Side-chain swaps in a minibinder against ZapA

The target, the bacterial cell division protein ZapA: MTEEKRTLKVNIYGTEYPIRGQADVDYILKVADYLDQKMREIDQQLSQKSALKVAILAALNITDELFRNRLEKAELVEKYERKIQELLNLLGDISDSEASVNF

The starting 67-residue binder: MIDDLTNDELKAALKALMTAYNEYYGDEDGGFEFEVDPDSDDEDDLASGFIAVALKYAAKFLRRLNS

Predicted structure:
Amino acid sequence: MTEEKRTLKVNIYGTEYPIRGQADVDYILKVADYLDQKMREIDQQLSQKSALKVAILAALNITDELFRNRLEKAELVEKYERKIQELLNLLGDISDSEASVNF
Amino acid sequence: MIDDLTNDELKAALKALMTAYNEYYGDEDGGFEFEVDPDSDDEDDLASGFIAVALKYAAKFLRRLNS
Repeated sequence: MTEEKRTLKVNIYGTEYPIRGQADVDYILKVADYLDQKMREIDQQLSQKSALKVAILAALNITDELFRNRLEKAELVEKYERKIQELLNLLGDISDSEASVNF
Repeated sequence: MIDDLTNDELKAALKALMTAYNEYYGDEDGGFEFEVDPDSDDEDDLASGFIAVALKYAAKFLRRLNS
């Protein structure tokens, strides 16, 4: 039985999200702030802005950082890192493709 | 490019990140509940889904930094 759930409204990349969870408020705010910082860093690197693209890139970059800081279950990490690299290649500096992102 | 991805490809990417998280971590550091509909055809819902998954991964990453 879930005892206590906290709902906080946090601003992430200009949009308010209701975050439910059992983590304390300080941790929730720290996580939201980290994601917001990552999204804004990515936004500065893009020539055209897209909330969807920024969200995708943030998720992939954070996932990649997490997996690169691990030593557990190397087989599993390699499997998902290959998948992540495939997605990053779709987003990254592809020399033979259209680099622009249009809406 | 992301703008060239079909809705089905975006859904597949979101599901892959969710599956990897659940397989590798489960609710280990628990506490974040997000309503994610990876089958939505609405681009804003998909963006919210990626943000929700990113929050889960960020929580794990920050936990490791603070350990």

The site was a largely hydrophobic helical surface of ZapA, including V31, Y34, L35, L52, I62 and L66, bordered by strands bearing T15 and Y17. The binder covered it with two helices and their connecting loop. All structures and changes in binding described here came from prediction, not laboratory measurement. Each round was compared with the working design, the best so far.

Round 1. L17I+Y25V+F61R changed the binder's contacts with target L60 and T63 (from L17), L66 and R70 (from Y25), and Y34, E65, L66 and N69 (from F61). Predicted affinity fell, and no reliable pose emerged. Losing two aromatic rings around target L66 may have been costly.

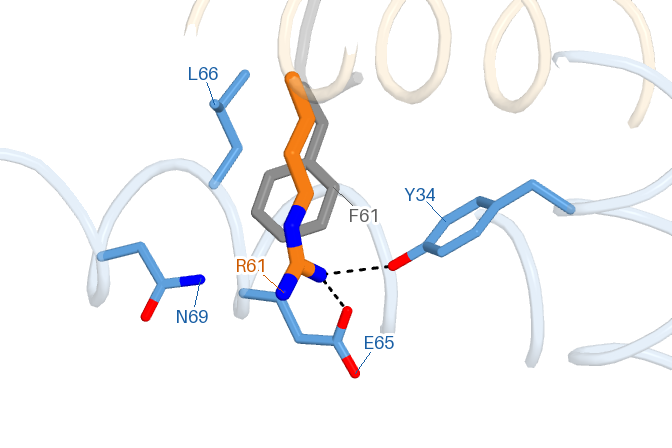
F61R beside target Y34, E65, L66 and N69, with the old side chain gray, the new one orange and target residues blue. These views use one predicted model apiece and draw its polar contacts as dashes; only those that persist from model to model count as bonds in the text.

Round 2. In D3S+L5F+K60Y, binder D3 had no regular partner, L5 lay on target L90, and K60 on target L66. The variant came out behind in the prediction. Its placement was too uncertain to suggest a cause.

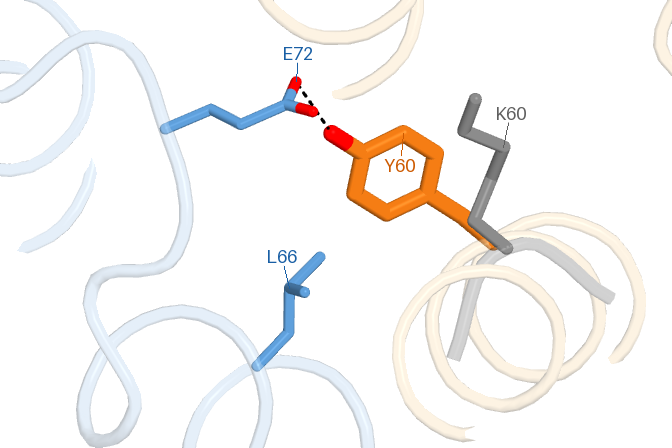
K60Y with target L66 and E72.

Round 3. D3N+E23R+L55M+K60F revisited binder D3 and K60, along with E23, against target L76, and L55, against target I12, V31 and L35. Predicted affinity was about level, so the starting design stayed. The pose shifted: methionine added target A32, phenylalanine kept L66, and arginine found no steady partner. The first two presumably preserved the nonpolar packing.

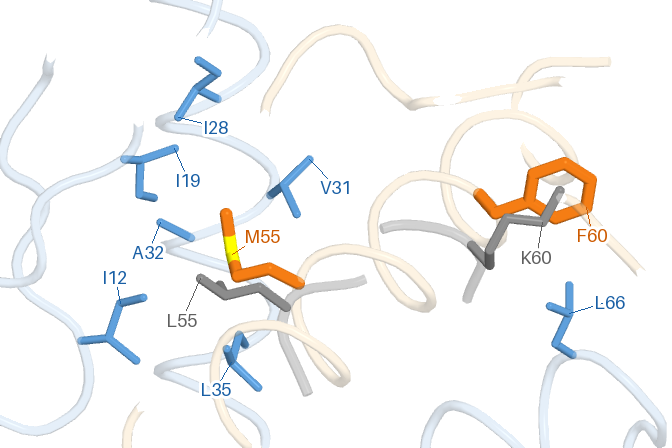
L55M and K60F with target I12, V31, A32, L35 and L66.

Round 4. L5M+L17V+F32Y altered binder L5 and L17 again, plus F32, which rested on target Y27, I28 and V31. Predicted affinity was lower, with no dependable pose. A shorter residue at 17 or a hydroxyl in the greasy patch around 32 could have been responsible.

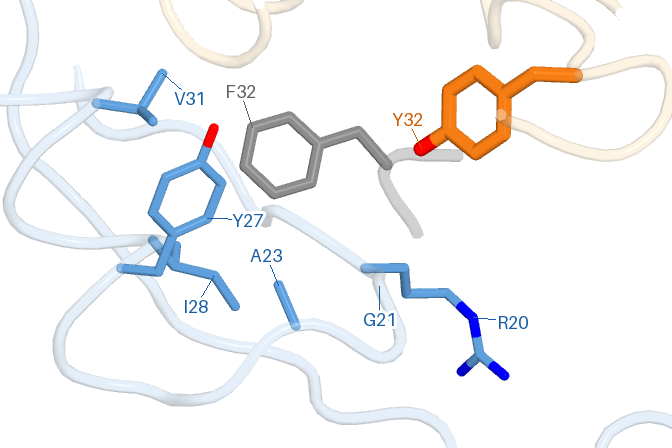
F32Y near target Y27, I28 and V31.

Round 5. Before A20I+G31P+R64E, binder A20 touched target Y80, G31 made a backbone hydrogen bond with target Q22, and R64 sat beside the like-charged target R70. Predicted affinity rose, and this became the working design. Glutamate formed a salt bridge with R70, isoleucine met target F67, and proline lay against target A23, Y27 and I28. Turning repulsion into attraction was an appealing explanation, though the added packing may have mattered too.

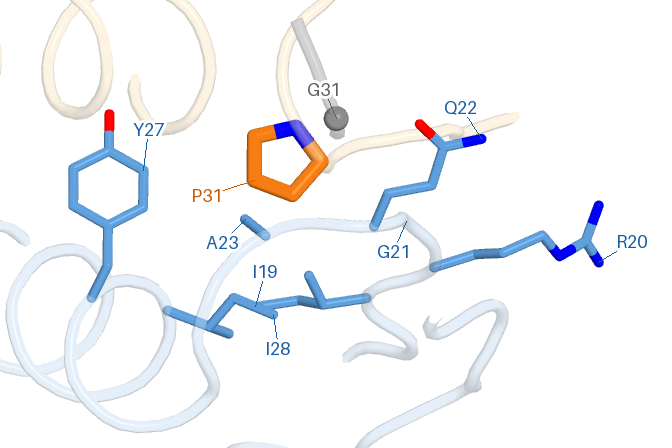
G31P near target Q22, A23, Y27 and I28.

Round 6. Y24R+A58L+R63L replaced binder residues then resting on target F67, I62 and Y27, respectively. The set was predicted to be very harmful. Arginine 24 approached target R70, probably introducing repulsion. Leucine 58 reached target V31, Y34 and L35, but its binder neighbors lost contacts, suggesting crowding.

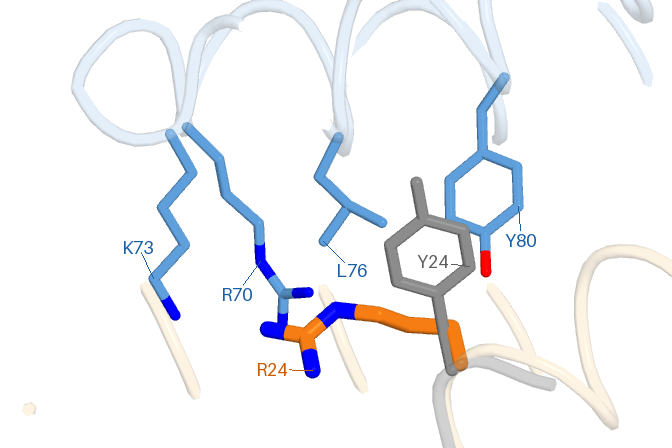
Y24R with target R70, K73, L76 and Y80.

Round 7. F32V+E43I+I51K involved binder F32, on target I19 and V31; E43, on target L52; and I51, on target Y17, M39 and A55. Predicted affinity fell sharply. Isoleucine kept L52 and lysine hydrogen-bonded to target T15, but valine made no lasting contact, apparently too short to replace the ring.

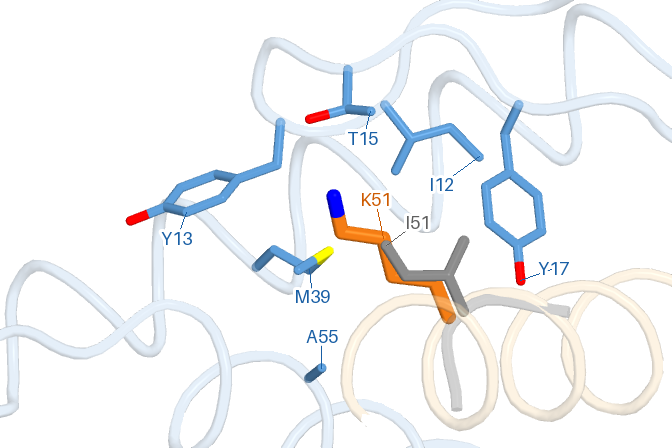
I51K with target T15, Y17, M39 and A55.

Round 8. F61I+R63Q+L65I changed the binder's ring beside target Y34, its arginine on target Y27, and a leucine grazing target N69 and K73. The variant finished behind in the prediction. Isoleucine 61 traded N69 for target I62, glutamine only brushed Y27, and isoleucine 65 had no steady contact. Thinner packing along this helix may have contributed.

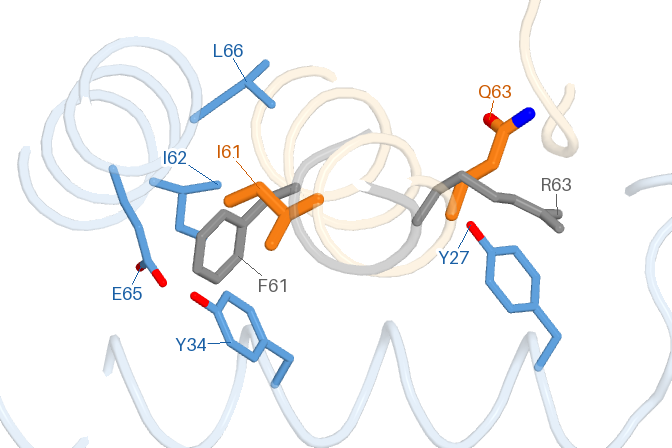
F61I and R63Q with target Y27, Y34, I62, E65 and L66.

Round 9. I2F+E43L+A59T+F61R altered binder I2, on target L57; E43, on target L52; A59, against target Y27 and V31; and F61 once more. Predicted affinity was much lower, and the binder could not be placed reliably. Both variants with arginine at 61 had behaved this way, hinting that a charge suited that position poorly.

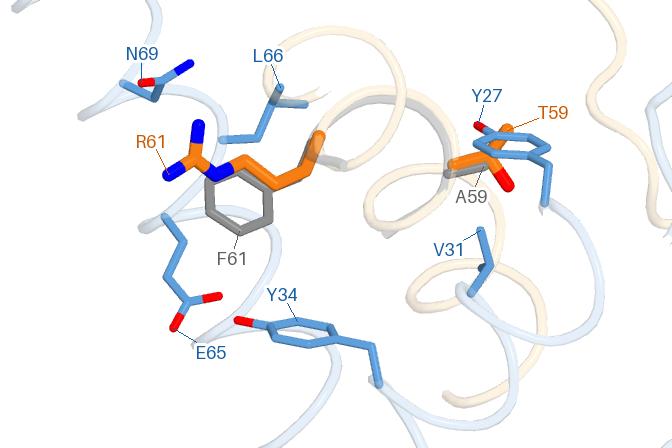
F61R and A59T near target Y27, V31, Y34 and L66.

Round 10. F32E+E33Q+I51Y returned to binder F32 and I51 and included E33, salt-bridged to target R20. It came out far behind in the prediction, without a trustworthy pose. Charge on a hydrophobic patch, the loss of an ion pair and extra bulk at 51 were all plausible causes.

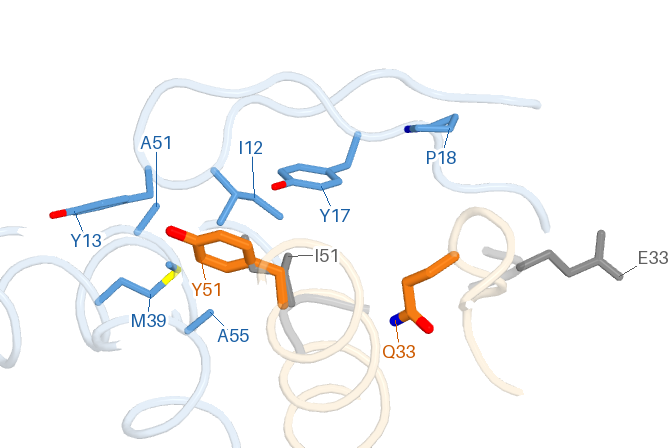
I51Y and E33Q near target Y17, P18, M39 and A55.

Round 11. L5S+Y57F+F61L+R63L changed binder L5, by then without a partner; Y57, on target T63, L66 and F67; and F61 and R63 again. The set was predicted to be harmless, with no clear gain, and was not kept. Phenylalanine 57 retained T63 and L66, while leucine 61 held target Y34, E65 and L66. Nonpolar packing evidently could suffice without the hydroxyl at 57 or the ring at 61.

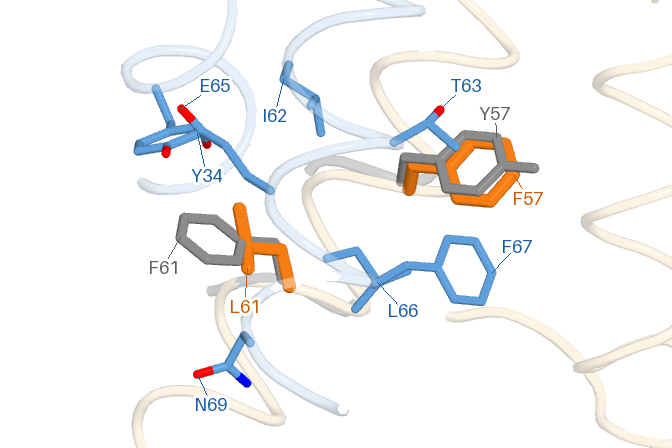
F61L and Y57F with target Y34, T63, E65 and L66.

Round 12. I2A+E33N+L62F+E64Q replaced the binder's partners for target R20 and R70 (E33 and E64), along with I2, on target L57, and L62, on target K30, V31 and Y34. Predicted affinity fell steeply. Phenylalanine kept the leucine's contacts and alanine met target K53, but both salt bridges disappeared, the likeliest cost.

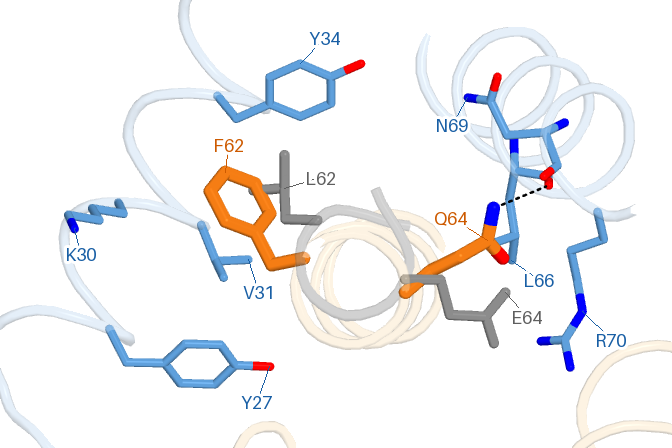
L62F and E64Q with target K30, V31, Y34, N69 and R70.

Round 13. A13L+Y24E+Y57F+F61Y changed binder A13, then without steady contact, Y24, on target F67, and the rings flanking target L66. This came out ahead in the prediction and became the working design. Glutamate 24 kept F67 and added a salt bridge to target R70. Leucine brushed target I56 and L60, and the rings kept most of their contacts. The ion pair was a plausible source of the gain, though it was never tested alone.

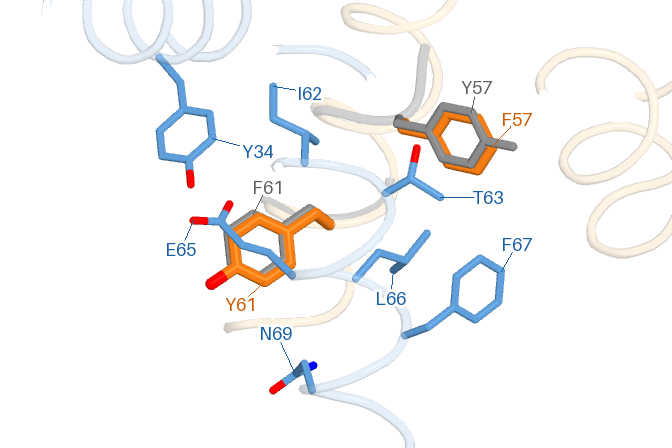
F61Y and Y57F with target Y34, T63, E65, L66 and N69.

Round 14. In S48A+I51E+S67Q, binder S48 had grazed target Y17, I51 had packed against target I12, Y17, M39 and A55, and S67 had made a backbone hydrogen bond to target K73. Predicted affinity was higher, and all three swaps were carried forward. Glutamate hydrogen-bonded to target T15 and Y17 while still lying against M39; the other two made little contact. This apparently greasy spot seemed to reward a side chain able to accept bonds from both hydroxyls.

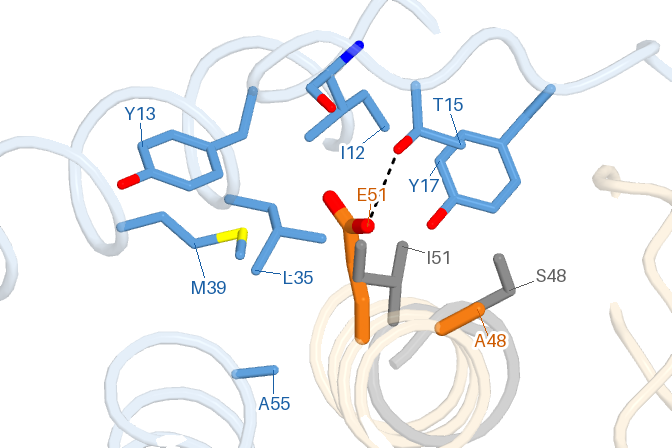
I51E and S48A with target I12, T15, Y17 and M39.

Round 15. I2T+E24I+F57H+Y61F altered binder I2, on target K53, I56 and L57; E24, paired with target R70; and both rings around target L66. The combination was predicted to be strongly harmful. Threonine kept only I56, isoleucine lost the salt bridge, and histidine put a polar ring against L66, despite hydrogen-bonding to target T63. Any of these could have hurt; phenylalanine 61 kept the same partners.

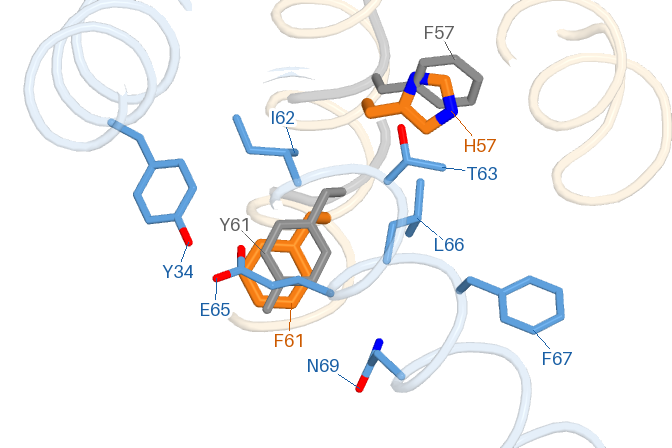
Y61F and F57H with target Y34, I62, T63 and L66.

Round 16. E51K+A54V+K60E changed binder E51, bonded to target T15 and Y17; A54, against target A58 and A59; and K60, skimming target Y27 and L66. Predicted affinity dropped a long way, and no convincing pose remained. Lysine could not accept the glutamate's hydrogen bonds, and valine may have been too large for the space.

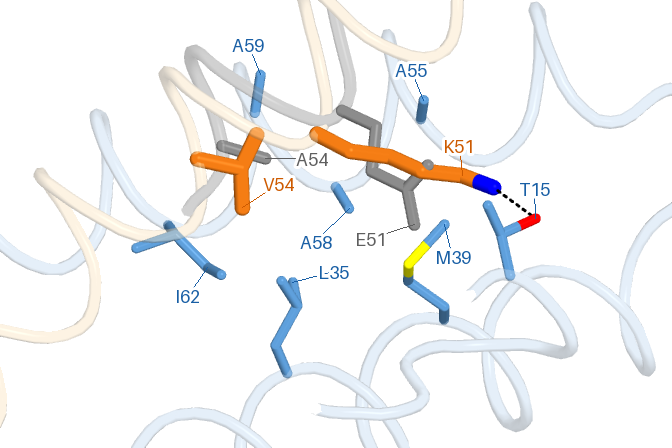
E51K and A54V with target T15, M39, A58 and A59.

Round 17. L46I+E51Q+L65F changed binder E51 again, plus L46 and L65, lightly touching target L52 and target N69 and K73, respectively. The variant ended far behind in the prediction. Glutamine bonded to target T15 and the backbone of I12, but lost the bond to Y17. Isoleucine packed against L52 and phenylalanine against target L66, N69 and R70, while binder F50 lost L52 and E64 lost K73. The added packing may have displaced more useful contacts.

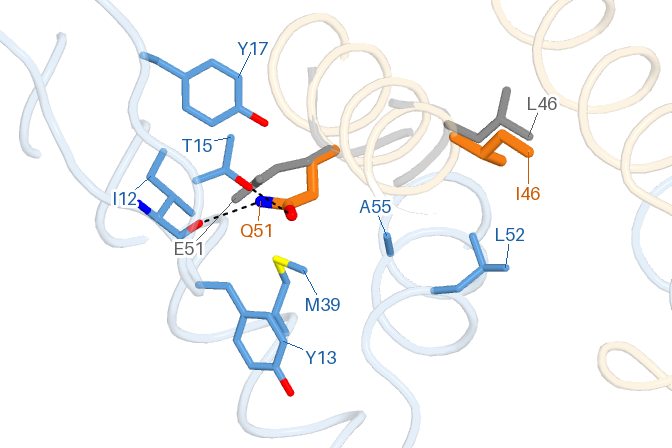
E51Q and L46I with target I12, T15, Y17, M39 and L52.

The best design was that of round 14, carrying A13L+A20I+Y24E+G31P+S48A+I51E+Y57F+F61Y+R64E+S67Q. Its predicted affinity was far higher than the starting design's, and its interface was modelled with confidence.

Its sequence: MIDDLTNDELKALLKALMTIYNEEYGDEDGPFEFEVDPDSDDEDDLAAGFEAVALKFAAKYLRELNQ

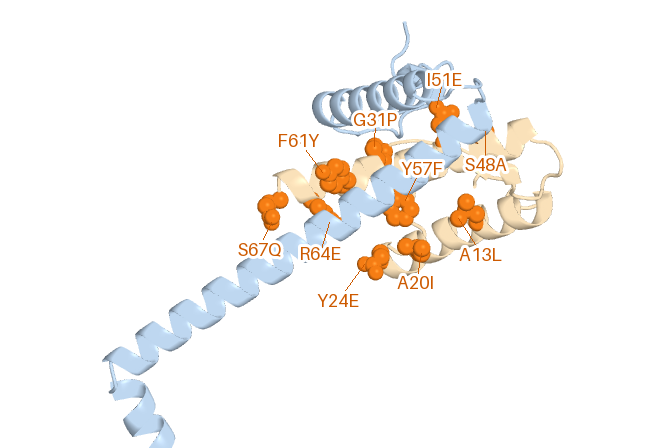
The final complex, with the target pale blue, the binder pale orange and side chains changed from the start as orange spheres.

Because swaps always came in groups, the preferences at single positions remained inferences. The predictions favored a hydrophobic core: binder F32 on target V10, I28 and V31; F50 on target L52, A55 and I56; L55 on target I12, Y17 and L35; and L62 on target V31 and Y34. Around target L66 they favored aromatic residues at binder 25, 57 and 61, although leucine was tolerated at 61. Alanine suited the close approaches at binder 54, 58 and 59, and leucine suited 17.

At the edges, the predictions favored glutamates: binder 24 and 64 facing target R70, and 51 accepting hydrogen bonds from target T15 and Y17. Acidic loop residues near target R20 fitted the same pattern. The predictions argued against positive charge near R70 or at binder 51 and 61, against neutralizing those glutamates, against replacing F32, and against enlarging the three alanines.